# Reading an antibody's interface with an endonuclease domain

Our target is an endonuclease domain-containing protein from Alphaproteobacteria: MRAPDFIRDRAKQLRHGMTLAERLLWIMLRRNARGMHFRRQHPVGPFILDFYCAEARLCIEIDGPVHDEADRIGRDLRRSAWLEKEGIRILRFTPAEVEFRPAYVLATITQATTGS

We start from this antibody Fv, numbered sequentially along each chain: VH: EVQLVQSGAEVKKPGSSVKVSCKASGGDFRFAGISWVRQAPGQGLEWMGAILLVFDQINYAQKFQGRVTITADESTSTAYMELSSLRSEDTAVYYCARESDDNTGLAYWGQGTLVTVSS VL: NFMLTQPHSVSESPGKTVTISCTRSSGSIGNDYVQWYQQRPGSAPTTVIYENKERPSGVPDRFSGSIDSSSNSASLTISGLKTEDEADYYCQSDDSITNVAVFGGGTKLTVL

Every structure and binding effect we discuss, however believable, is computed rather than measured.

## CDR-H3 and the light-chain loops

Our first mutant combines heavy Asn103 to Thr, heavy Thr104 to Ile, light Asn31 to Leu and light Asn99 to Asp. Predicted binding is essentially unchanged. Heavy Thr103 keeps the backbone hydrogen bond to target Arg30, and heavy Ile104 packs against that arginine, which threonine only grazed. Light Leu31 gains a backbone hydrogen bond to target His37. Light Asp99 still just brushes target Arg31, where heavy Leu52 now packs. These extra contacts bring no net gain, so the starting design remains our baseline.

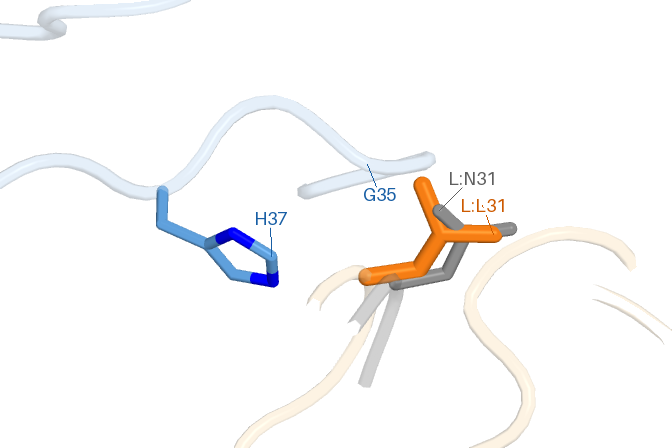
Light Asn31 to Leu, with the old side chain in gray, the new one in orange, and target Gly35 and His37 in blue. Only one of the repeated predictions is pictured each time, with dashes for its possible hydrogen bonds; the text counts only contacts that most of the models share.

Now take light Ser96 to Arg. The predicted effect is negative. Serine rests against target Arg34, whereas arginine only skims the surrounding residues, and the antibody shifts position. A long, positive side chain is probably awkward on so arginine-rich a surface.

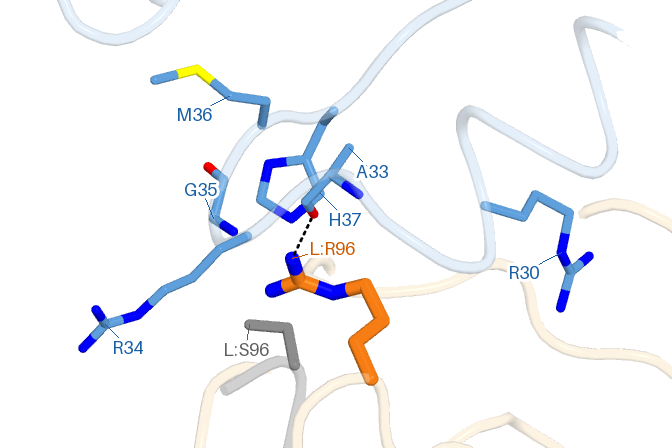
Light Ser96 to Arg, with target Arg30, Ala33, Arg34, Gly35, Met36 and His37.

What about heavy Asn103 to Gln? It scores about level with the baseline. Its backbone hydrogen bond to target Arg30 goes, as does the one from heavy Asp102 to target Trp26. Meanwhile, heavy Asp101 gains a salt bridge with target Arg23, which may offset the losses. We keep asparagine.

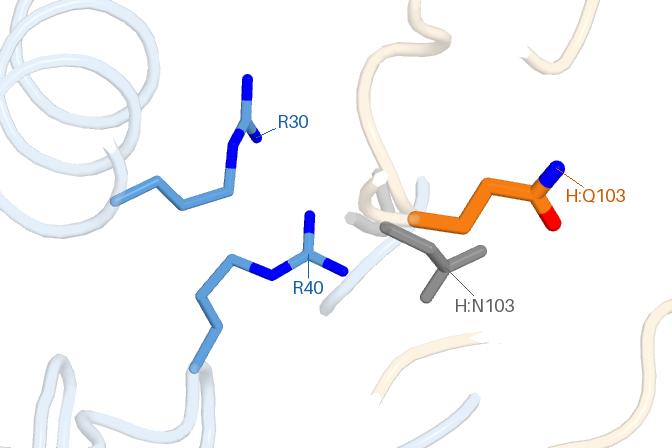
Heavy Asn103 to Gln, beside target Arg30 and Arg40.

Next comes light Asn99 to His, and predicted binding is improved. Where asparagine hardly reaches target Arg31, histidine packs against it, and heavy Leu52 joins in. A flat ring can lie along an arginine side chain, which plausibly explains the gain. This mutant becomes the baseline.

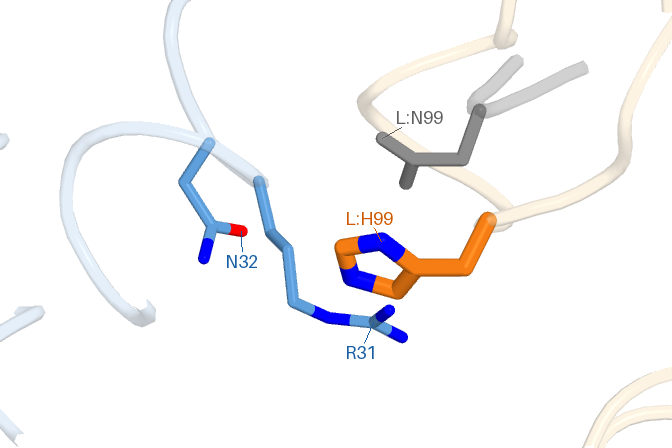
Light Asn99 to His, beside target Arg31 and Asn32.

## The helix face and the adjoining loop

We move to CDR-H2 with heavy Phe55 to Asp, which scores far below the baseline. Phenylalanine covers target Leu24, Ile27 and Met28, while aspartate finds no lasting partner. Heavy Asp28 also loses its salt bridge with target Arg23. New polar contacts from CDR-H3 do not compensate, which suggests that this greasy patch needs a hydrophobic cover.

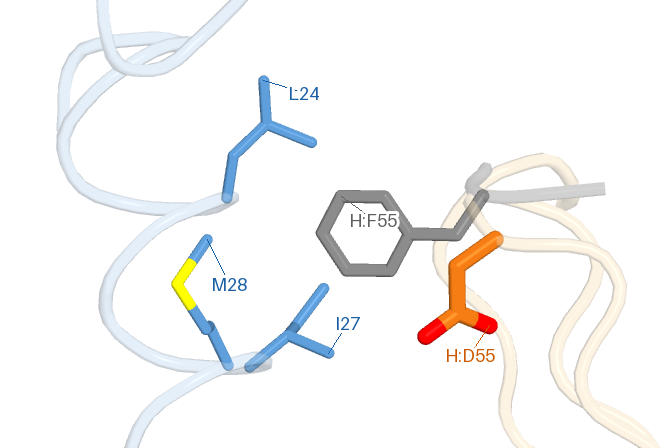
Heavy Phe55 to Asp, with target Leu24, Ile27 and Met28.

With light Ser96 to Tyr, predicted binding is reduced. In this baseline serine sits against target Asn32, and tyrosine leans on target Arg34 instead. Arginine and tyrosine have both fallen short here, so charge is unlikely to be the whole story. The position seems to have little room for bulk.

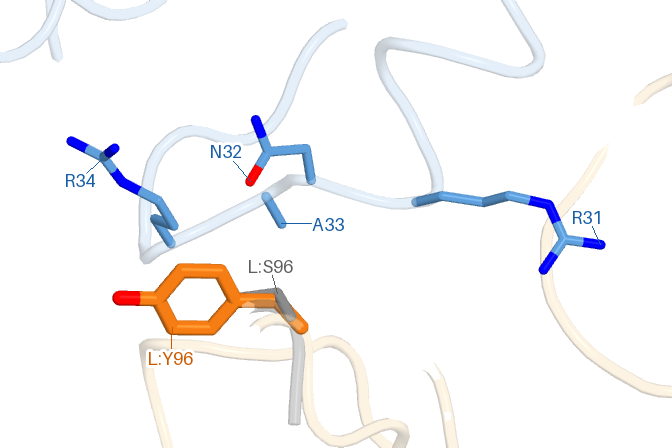
Light Ser96 to Tyr, with target Arg31, Asn32, Ala33 and Arg34.

For heavy Glu99 to Tyr, the predicted effect is negative. Glutamate forms a salt bridge with target Arg31, but tyrosine makes no stable contact. Light Gly30 picks up a backbone hydrogen bond to target His37, apparently too little to replace the charge pair. Glutamate stays.

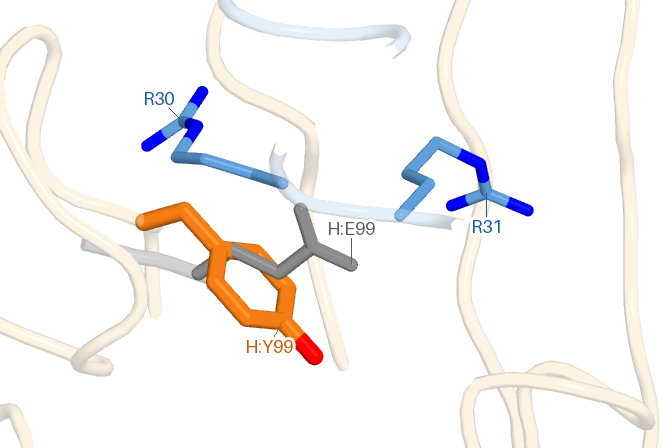
Heavy Glu99 to Tyr, near target Arg30 and Arg31.

Now light Asn31 to Leu returns on its own, and it scores above the baseline. Both residues make the same backbone-to-backbone hydrogen bond with target Gly35, so the contacts do not explain the gain. Remember that this substitution was part of our neutral first mutant: a group's result need not hold for each member, or on another baseline. We carry leucine forward.

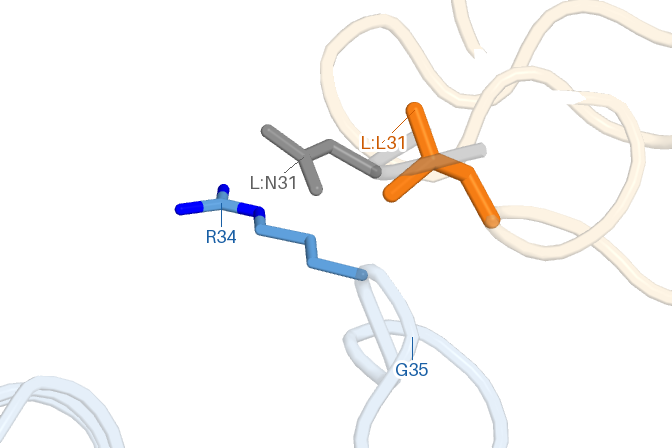
Light Asn31 to Leu, beside target Arg34 and Gly35.

## The helix arginines and the rim

Consider heavy Gln57 to Glu, together with light Gly30 to Arg, light Ile97 to Ser and light Ala101 to Val. The predicted effect is positive. The antibody shifts, and heavy Glu57 turns a faint contact with target Arg31 into a salt bridge, while heavy Glu99 loses its own bridge to that residue. Light His99 gains a hydrogen bond there too.

Light Arg30 only grazes the target, light Ser97 gives up isoleucine's packing against target Arg34, and light Val101 has no steady partner. The rearrangement around target Arg31 is a tempting explanation, but we cannot credit any single substitution. All four enter the baseline.

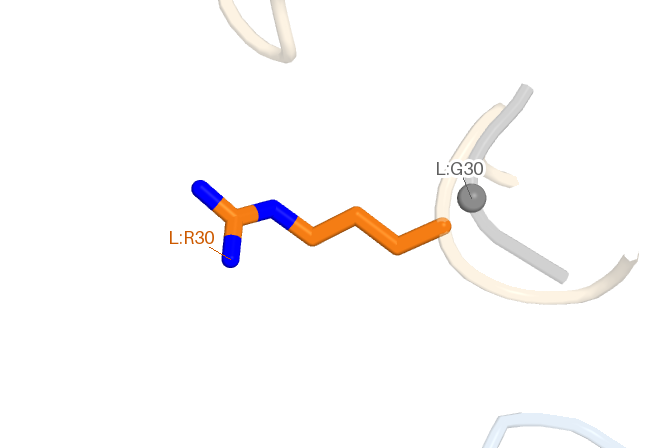
Light Gly30 to Arg, with no target residue close enough to be drawn.

Heavy Leu53 to Gln leaves predicted binding about where it was. Neither side chain holds a contact with the target, which is probably why the change in polarity matters so little. We keep leucine.

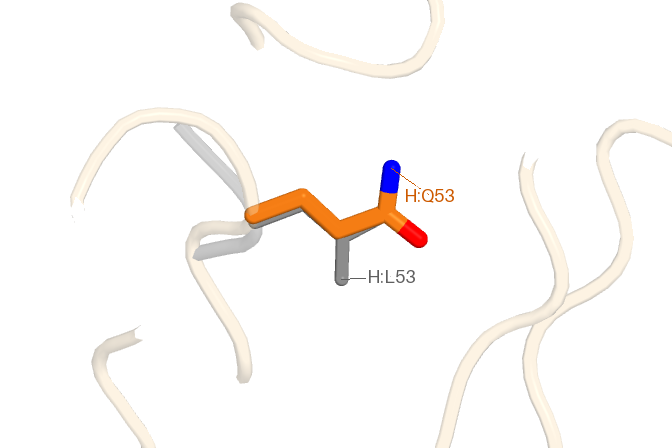
Heavy Leu53 to Gln, with no target residue near enough to appear.

Our next mutant brings heavy Asp28 to Trp, heavy Phe31 to Trp, heavy Ser100 to Trp and light Leu31 to Thr. Predicted binding is sharply reduced. Heavy Trp28 lies against target Met18 and Arg23 but forfeits the salt bridge to that arginine. Heavy Trp31 covers the same target residues as phenylalanine, namely Leu20, Arg23, Leu24 and Ile27, and heavy Trp100 still scarcely meets target Arg30.

Light Thr31 keeps the bond to target Gly35 and adds contacts with target Arg34 and His37. The lost charge pair or the added bulk could be responsible, and we cannot separate them.

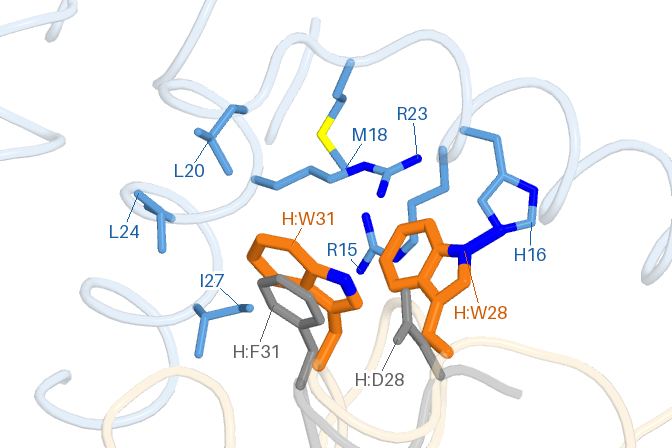
Heavy Phe31 to Trp and heavy Asp28 to Trp, with target residues including Met18, Leu20, Arg23, Leu24 and Ile27.

Then we have heavy Ser100 to Asp, heavy Thr104 to Leu, heavy Gly105 to Ser and light Ser97 to Glu. This mutant scores above the baseline and replaces it. Heavy Leu104 packs against target Arg30 and Arg31, where threonine made only glancing contact. Heavy Asp100 and light Glu97, like the serines before them, just brush target Arg30 and Arg34 respectively, and heavy Ser105 makes no lasting contact. Better packing and more negative charge near arginines may both contribute.

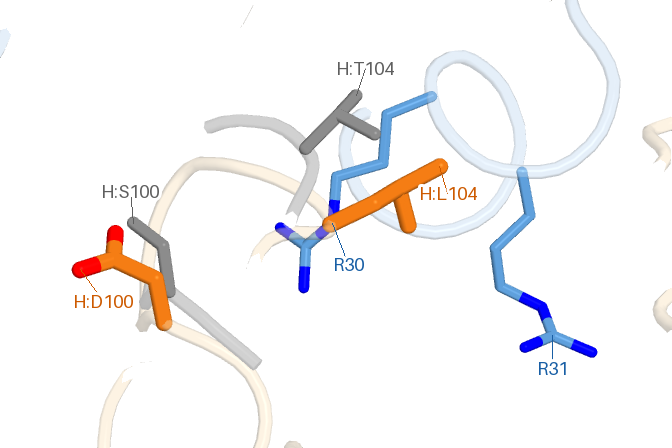
Heavy Thr104 to Leu and heavy Ser100 to Asp, beside target Arg30 and Arg31.

## Where the helix meets the loop

Try light His99 to Trp. The predicted effect is strongly negative. Tryptophan keeps the hydrogen bond to the backbone of target Arg31, but loses histidine's packing against that residue and trades a hydrogen bond to target Asn32 for packing. Light Ser96 also comes away from target Arg34. Histidine, which we retain, seems to offer a balance of size and polarity that neither asparagine nor tryptophan matches.

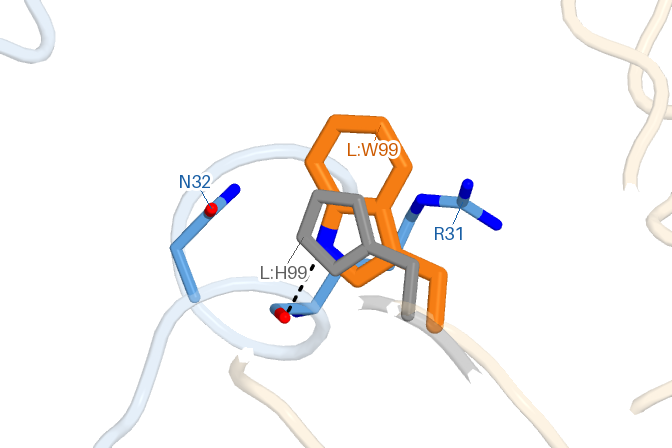
Light His99 to Trp, with target Arg31 and Asn32.

Now combine heavy Asp100 to Glu, light Leu31 to Asp, light Tyr33 to His and light Ser96 to Gly. Predicted binding is reduced. Heavy Glu100 remains at the fringe of target Arg30. Light Asp31 adds packing and a backbone hydrogen bond with target Arg34, and light His33 keeps the packing against target His37 while adding a hydrogen bond.

Light Gly96, however, loses serine's packing against target Asn32 and Arg34, along with its hydrogen bond to the latter's backbone. That loss may outweigh the gains, though this mutant does not isolate it. The baseline stands.

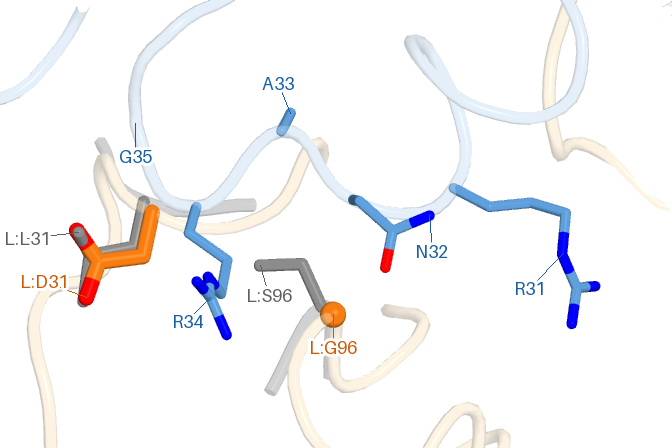
Light Leu31 to Asp and light Ser96 to Gly, with target Arg31 through Gly35.

## What this target wants

Our best design carries Glu57, Asp100, Leu104 and Ser105 on the heavy chain, and Arg30, Leu31, Glu97, His99 and Val101 on the light chain. Its predicted binding is greatly improved over the start, and its interface is modelled with confidence.

Here is its sequence: VH: EVQLVQSGAEVKKPGSSVKVSCKASGGDFRFAGISWVRQAPGQGLEWMGAILLVFDEINYAQKFQGRVTITADESTSTAYMELSSLRSEDTAVYYCAREDDDNLSLAYWGQGTLVTVSS VL: NFMLTQPHSVSESPGKTVTISCTRSSGSIRLDYVQWYQQRPGSAPTTVIYENKERPSGVPDRFSGSIDSSSNSASLTISGLKTEDEADYYCQSDDSETHVVVFGGGTKLTVL

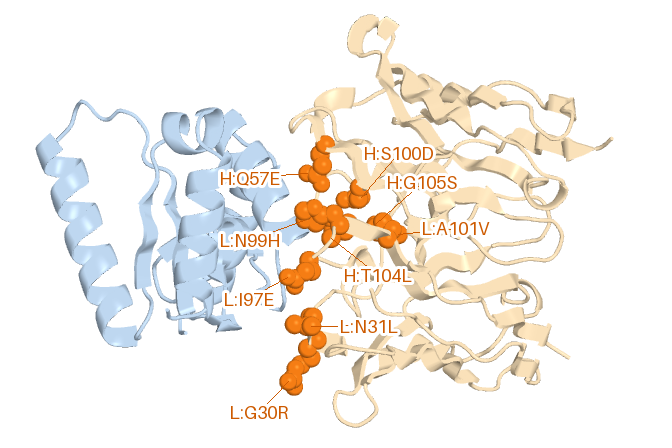
The whole final complex, with the target in pale blue, the antibody in pale orange, and side chains that differ from the start as orange spheres.

So what do the predictions favor? They favor hydrophobic cover for target Leu20, Leu24, Ile27 and Met28, supplied by heavy Phe31 and Phe55. They also favor acids opposite the arginines: heavy Asp28, Glu57, Glu99 and Asp102 pair with target Arg23, Arg31, Arg30 and Arg40, respectively. Arginines offer a packing surface too, and heavy Leu52 and Leu104 use it.

On the light chain, the predictions favor a compact ring that can hydrogen bond at position 99, and a small polar serine at 96. Light Tyr33 rests against target His37, while light Leu31 holds target Gly35 through its backbone, though the preference for leucine remains unexplained.

They argue against putting an acid on the hydrophobic patch, exchanging a salt-bridging acid for an aromatic ring, or placing bulkier residues at light 96 and 99. Against this target, matching size and charge appears to count for more than simply adding contacts.